A protein surface that mixes charged and hydrophobic groups poses two problems at once. A partner has to cover the nonpolar patches closely, and it has to compensate any charge that it deprives of water. The site considered here, on a glutaredoxin from Eubacteriaceae, is such a surface: its helices and loops present aromatic and aliphatic side chains alongside an arginine and two acidic residues.

The target sequence is: MKVQKAELYTWPTCPYCKRAKGLLDQLQIPYTDHDIWGQDDQKQALIEKTGQTTVPYVFLNDKFVGGCDDLFTLYESEGLE

The binder is an antibody Fv, whose starting sequences are: VH: QVQLQESGPGLVKPSETLSLTCTVSGFSVRSYAVHWVRQAPGKGLEWLGVIEPMGTTEYNTPFTSRLTISVDTSKNQFSLKLSSVTAADTAVYYCAREKEESFDHWGQGTLVTVSS VL: EIVLTQSPDFQSVTPKEKVTITCRASQSVGKFLHWYQQKPDQSPKLLIKHASELQSGIPSRFSGSGSGTDFTLTINSLEAEDAATYYCQQTASGPETFGQGTKLEIK

Residues are numbered sequentially along each chain, without an antibody numbering scheme, and those of the binder are marked heavy or light. All structures and binding outcomes here are computed, and none has been measured.

In the starting model, heavy Glu52 and Glu98 form salt bridges with target Arg19. Target Tyr16 is surrounded by heavy Glu98 and Glu101 and light Phe32 and Thr91. Light Phe32 also covers target Trp11, Cys14, Thr54 and Val55, with light His50 joining it at Thr54. Heavy Met54 lies against target Gly22, Leu23 and Phe72, and heavy Pro53 shares the phenylalanine. Hydrogen bonds link heavy Ser28 and Ser31 to target Glu76, and the backbone of heavy Glu100 to target Asp69. This design is the first incumbent, the best so far, from which each variant is made and against which it is judged.

The first variant combines heavy E52D, M54I and E101F, and relative to the incumbent it is predicted to interact more weakly with the target. The swaps shorten the acid that pairs with target Arg19, put a branched side chain where methionine meets the Leu23 patch, and replace a glutamate beside target Tyr16 with a ring. The complex cannot be modeled reliably, so the new contacts are unknown, and no single swap can be blamed.

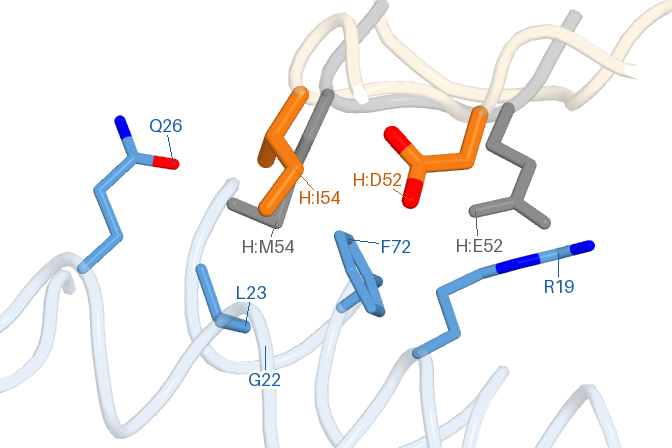
Heavy M54I and E52D are shown with old side chains in gray, new ones in orange, and target Arg19, Gly22, Leu23, Gln26 and Phe72 in blue. Here and below, any dashes link polar atoms that lie close in one sampled model; a bond that most other predictions lack is treated as absent in the text.

The sequence containing heavy S31D is expected to bind far more loosely. Serine here makes a hydrogen bond to target Glu76, whereas the aspartate variant has no dependable bound structure. A likely reason is that a hydrogen-bond donor has become a negative charge facing another carboxylate.

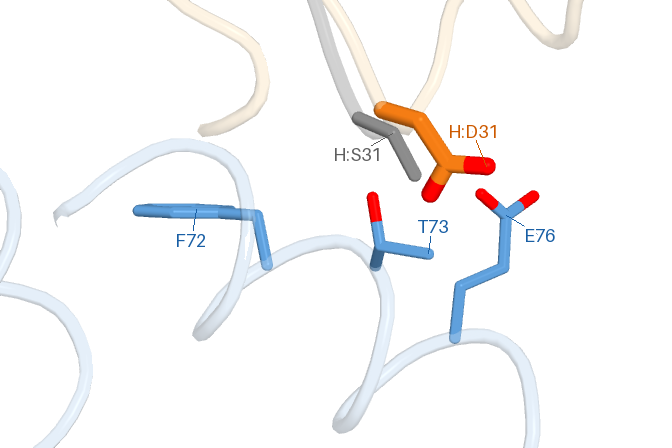
Heavy S31D is laid onto the earlier design's pose, beside target Phe72, Thr73 and Glu76.

Heavy E98D, in CDR-H3, is computed to be favorable for binding. The glutamate rests on target Tyr16 and pairs with Arg19, but it also comes close to the like charge of target Asp69. Aspartate, one methylene shorter, keeps the packing and the salt bridge, adds a hydrogen bond to Tyr16 and no longer approaches Asp69. The same charge seems to be better placed, and this variant becomes the incumbent.

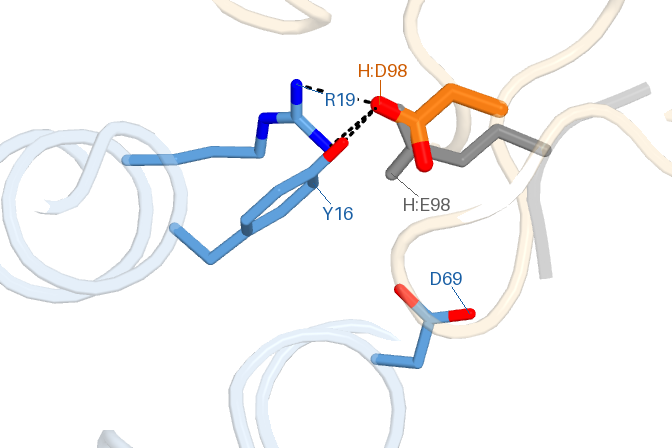
Heavy E98D is shown with target Tyr16, Arg19 and Asp69.

Against this new incumbent, heavy M54Y makes the predicted interaction much weaker. The CDR-H2 methionine now lies against target Leu23, Gln26 and Phe72, and with tyrosine the binding geometry becomes uncertain. The patch probably cannot accommodate a long, rigid ring with a polar tip.

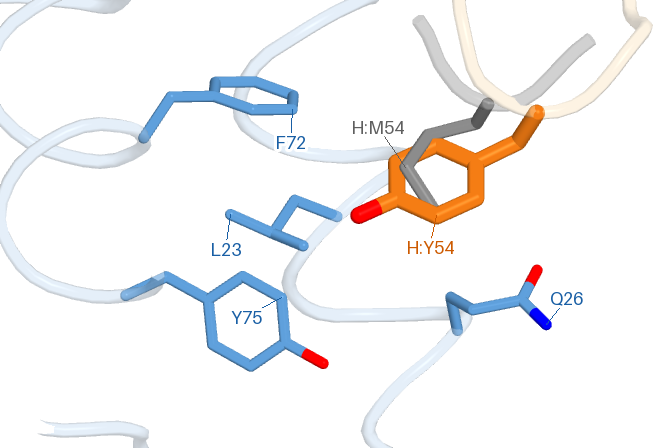
Heavy M54Y is shown with target Leu23, Gln26, Phe72 and Tyr75.

The variant containing light G94D is predicted to bind more tightly. Glycine in CDR-L3 only grazes target Thr13 and Pro15, while aspartate settles against Pro15. Farther away, heavy Tyr32 gains contact with target Asp69, heavy Glu101 is no longer close to that acid, and heavy Pro53 loses contact with target Arg19. The benefit may come from both the local packing and these adjustments. The swap is carried forward.

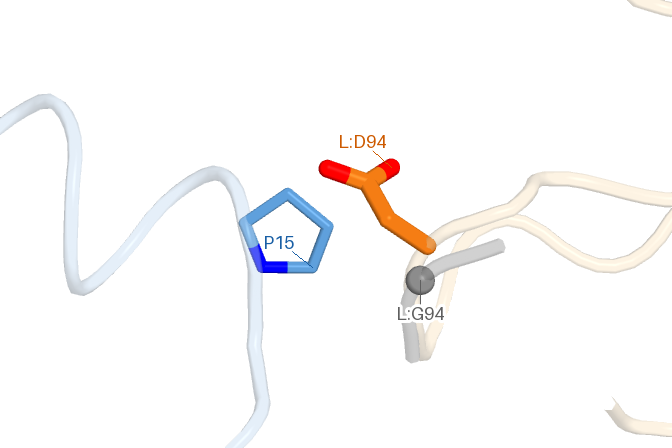
Light G94D is shown with target Pro15.

Light E96L is modeled as favorable for binding. The glutamate makes a hydrogen bond to target Tyr16, and the leucine merely brushes Pro15, so the contacts alone do not explain the gain. One possibility is that the bond does not repay the cost of stripping water from a carboxylate in an already acidic binding site. Light Leu96 joins heavy Asp98 and light Asp94 in the incumbent.

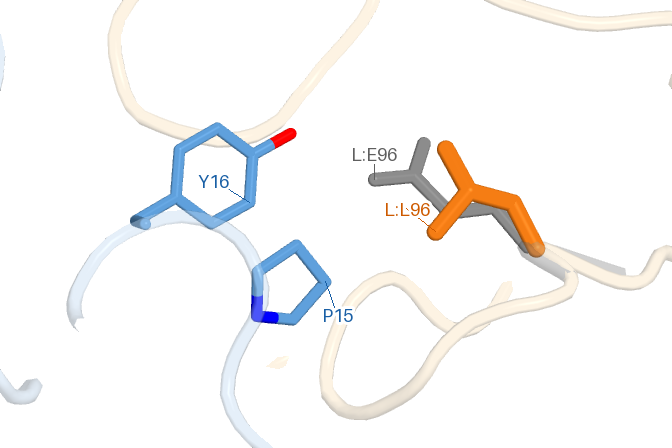
Light E96L is shown with target Pro15 and Tyr16.

Together, heavy S28Y, heavy E52K and light T91I make the computed interaction far weaker than the incumbent's. The original residues supply, respectively, a hydrogen bond to target Glu76, a salt bridge to Arg19 and packing against Tyr16. No trustworthy arrangement emerges for their replacements. A lysine facing an arginine is an obvious suspect, but its effect cannot be separated from the added bulk at the other two positions.

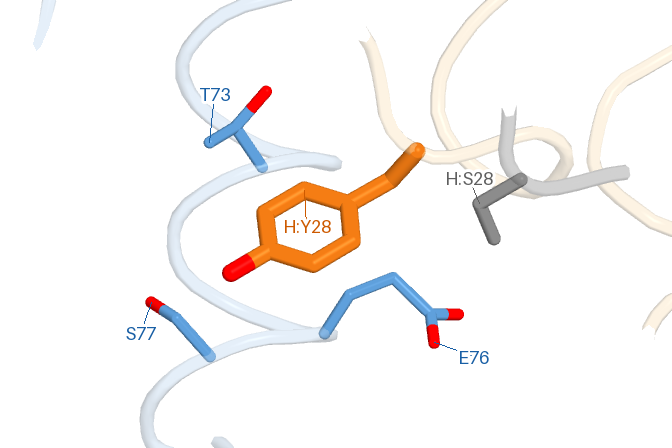
Heavy S28Y is shown with target Thr73, Glu76 and Ser77.

With heavy E101Q, the antibody is expected to bind much more loosely. In the current incumbent, this glutamate lies against target Tyr16 and is again near Asp69. Glutamine keeps the Tyr16 contact, removes the like charge and adds a hydrogen bond to the backbone of target Val55, while heavy Pro53 regains target Arg19. These changes look helpful and leave the large loss unexplained.

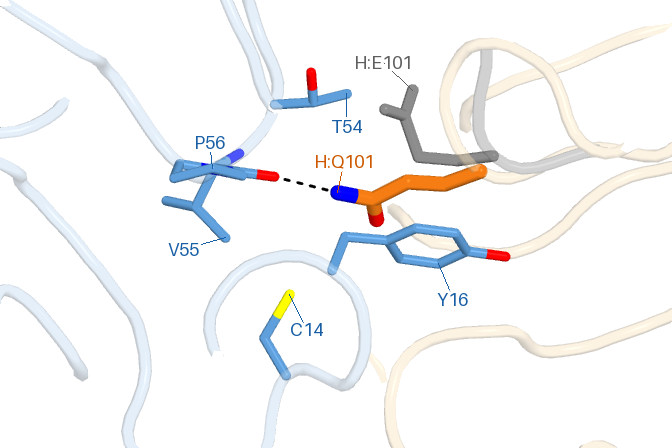
Heavy E101Q is shown with target Cys14, Tyr16, Thr54, Val55 and Pro56.

Light T91W is predicted to be strongly unfavorable. The small threonine fits against target Tyr16, among several other binder side chains, and the tryptophan variant cannot be placed with confidence. There is probably too little room for an indole in this cluster.

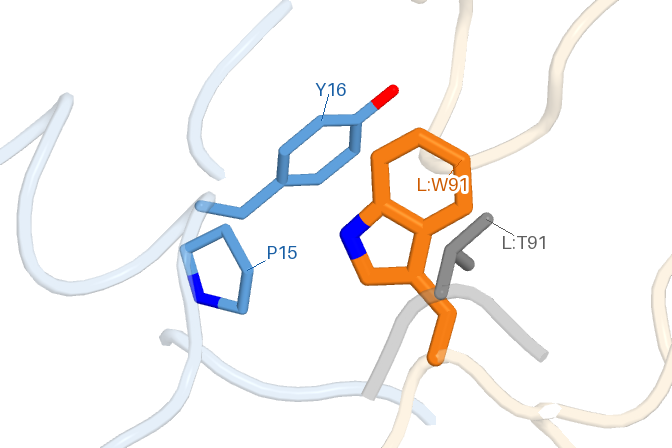
Light T91W is shown with target Pro15 and Tyr16.

Relative to the incumbent, heavy S31G weakens the modeled interaction. Like serine, glycine makes a hydrogen bond to target Glu76, in its case through the backbone. However, heavy Ser28 loses its own bond to Glu76 and heavy Tyr32 leaves target Asp69, although heavy Pro53 picks up target Arg19. A side chain at heavy position 31 may help hold the rest of CDR-H1 against the target.

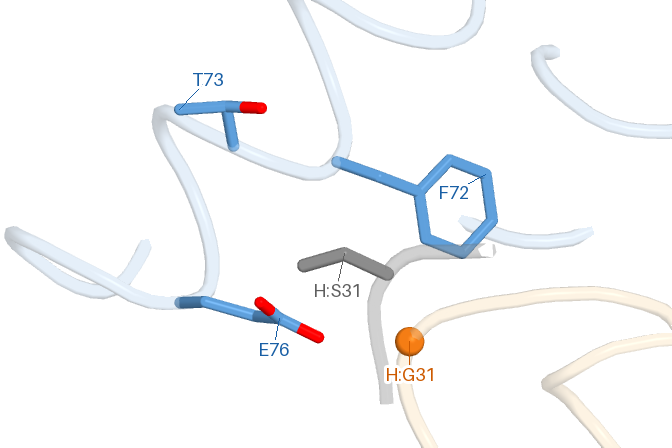
Heavy S31G is shown with target Phe72, Thr73 and Glu76.

The sequence carrying light D94L is computed to bind more loosely. Leucine contacts target Pro15 as aspartate does, and again heavy Tyr32 gives up target Asp69 while heavy Pro53 gains Arg19. Touching the proline is apparently not enough, and the compact size or charge of aspartate may also matter.

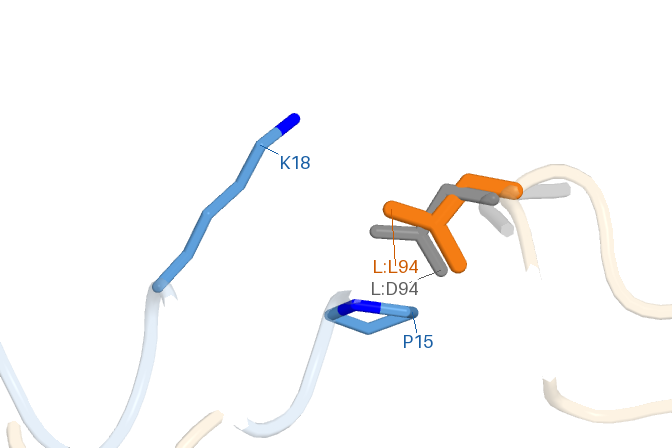
Light D94L is shown with target Pro15 and Lys18.

Light K31G, in CDR-L1, is unfavorable for predicted binding. Lysine makes only glancing contact with target Thr53 and Thr54, and glycine retains a trace of the latter. Added contacts from heavy Pro53 to target Arg19 and from light Phe32 to target Tyr16 do not account for a loss. Glycine may loosen the loop, or the positive charge may be useful at a distance.

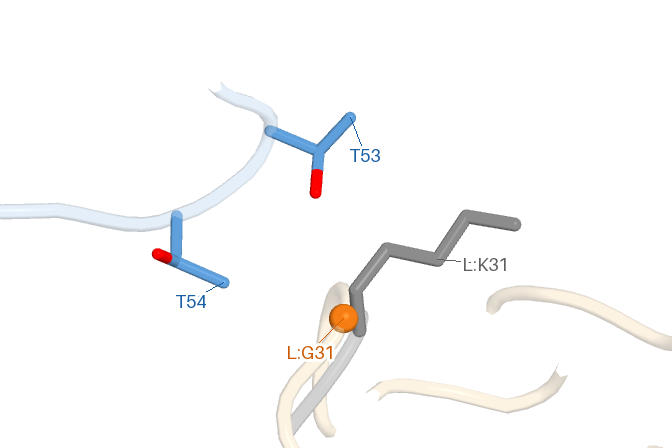
Light K31G is shown with target Thr53 and Thr54.

Heavy S28Q makes the expected interaction much weaker than the incumbent's. Serine forms a hydrogen bond with target Glu76, but glutamine scarcely meets that residue. Heavy Tyr32 also loses target Asp69, while heavy Pro53 and light Phe32 gain contacts with target Arg19 and Tyr16, respectively. Glutamine can donate hydrogen bonds too, so the difficulty is probably its greater length.

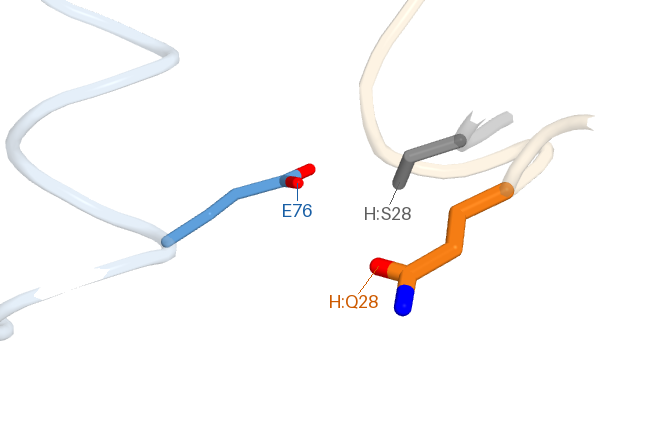
Heavy S28Q is shown with target Glu76.

The variant with light D94W is predicted to bind far more loosely. Tryptophan preserves the contact with target Pro15 and, like leucine, brings heavy Pro53 onto target Arg19 while heavy Tyr32 leaves Asp69. The contacts do not distinguish the two swaps, but the larger penalty suggests that increasing hydrophobic bulk suits this position poorly.

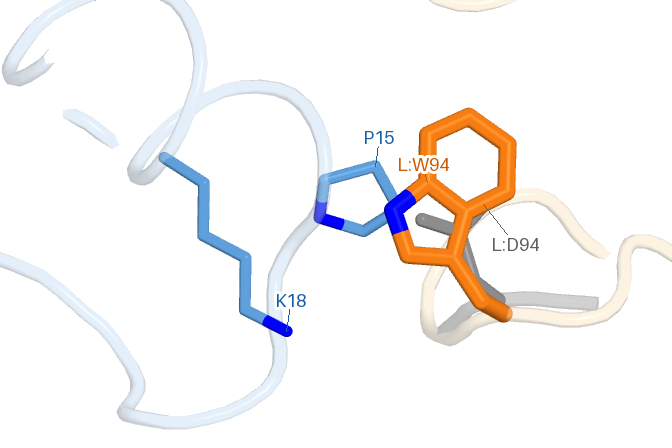
Light D94W is shown with target Pro15 and Lys18.

The combination of heavy E52H, light G30L and light S93A is computed to be strongly unfavorable. Histidine removes an acid that pairs with target Arg19. The two light residues are peripheral beforehand, with Gly30 skimming target Trp11 and Ser93 skimming target Thr13 and Pro15. The new complex is too uncertain to interpret. Loss of the salt bridge is a plausible cause, though the light swaps could contribute.

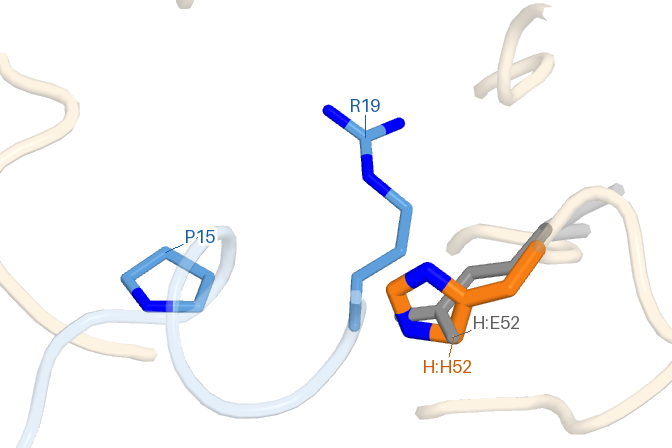
Heavy E52H is shown with target Pro15 and Arg19.

Compared with the incumbent, heavy E101R makes the predicted interaction far weaker. Reversing a negative charge near target Asp69 might seem useful, yet the variant yields no reliable binding geometry. Arginine may be too long for the space that glutamate occupies beside target Tyr16, although size would not explain the earlier glutamine result.

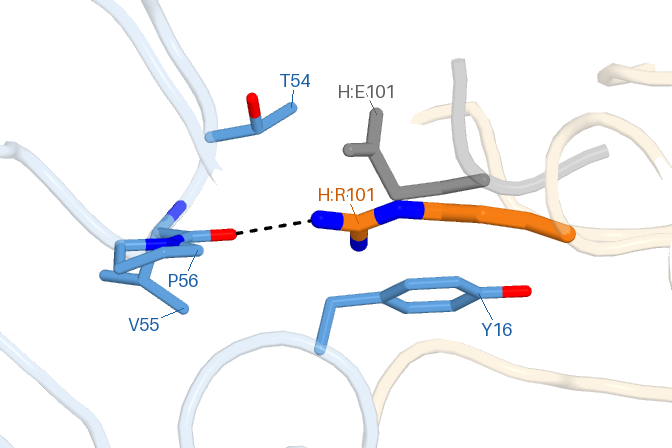
Heavy E101R is shown with target Tyr16, Thr54, Val55 and Pro56.

The sequence containing heavy S31I, M54I and E101A is expected to bind more tightly. Heavy Ile31 trades the serine's hydrogen bond for packing across target Phe72, Thr73 and Glu76. Heavy Ile54 keeps the methionine's contacts with target Leu23, Gln26 and Phe72 and adds Gly22. Heavy Ala101 still meets target Tyr16 but places no charge near Asp69. In addition, heavy Arg30 comes to rest on target Glu76, and light Phe32 on Tyr16. Broader nonpolar contact and less repulsion could explain the gain, but the credit belongs to the three swaps as a set, and all are kept.

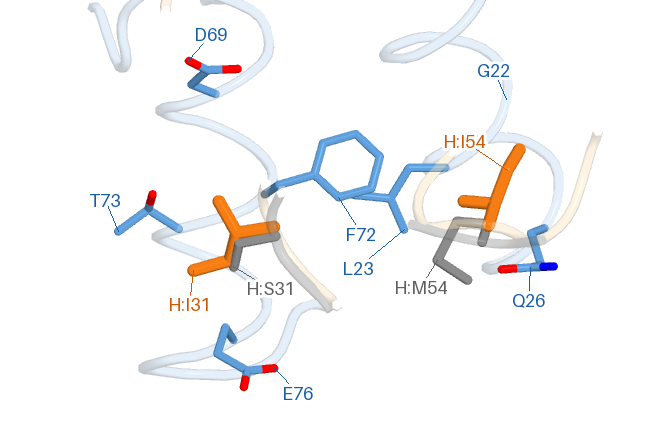
Heavy M54I and S31I are shown with target Gly22, Leu23, Gln26, Asp69, Phe72, Thr73 and Glu76.

This variant is the best of the series. It carries heavy S31I, M54I, E98D and E101A with light G94D and E96L, has a confidently modeled interface, and is predicted to bind far better than the starting design.

Its sequences are: VH: QVQLQESGPGLVKPSETLSLTCTVSGFSVRIYAVHWVRQAPGKGLEWLGVIEPIGTTEYNTPFTSRLTISVDTSKNQFSLKLSSVTAADTAVYYCARDKEASFDHWGQGTLVTVSS VL: EIVLTQSPDFQSVTPKEKVTITCRASQSVGKFLHWYQQKPDQSPKLLIKHASELQSGIPSRFSGSGSGTDFTLTINSLEAEDAATYYCQQTASDPLTFGQGTKLEIK

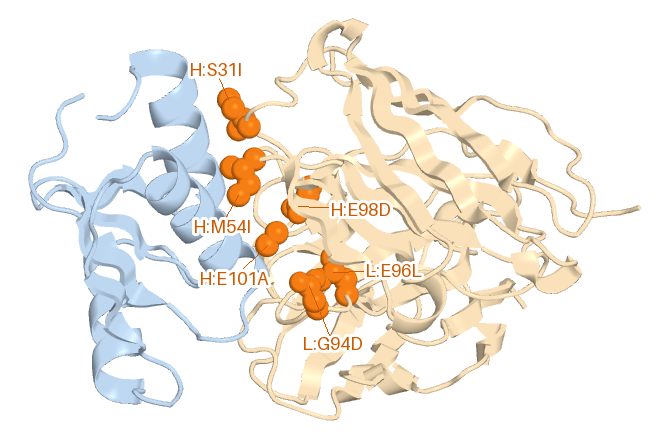
The whole final complex is shown with the target in pale blue, the binder in pale orange and the side chains that differ from the start as orange spheres.

For this target, the predictions favor carefully placed acids around Arg19 and close packing around Tyr16. Aspartate does better than glutamate at heavy 98, where it serves both residues while staying clear of target Asp69. Glutamate at heavy 52 is worth keeping, since every variant that replaces it fares worse, though always in company with other swaps. Near target Tyr16 and Pro15, the preferred light residues are threonine at 91, aspartate at 94 and an uncharged leucine at 96. Light Phe32 and His50, heavy Pro53 and the backbone of heavy Glu100 also carry the interface, but no variant tests them.

Around target Phe72, the best model uses medium-sized aliphatic side chains, with isoleucines at heavy 31 and 54 that are favored as a set with alanine at heavy 101. Removing the charge at 101 is not sufficient in itself, as glutamine and arginine both do badly there. The predictions also argue against aspartate or glycine at heavy 31, a longer replacement for heavy Ser28, glycine at light 31, leucine at light 94, and large aromatic rings at heavy 54, light 91 or light 94.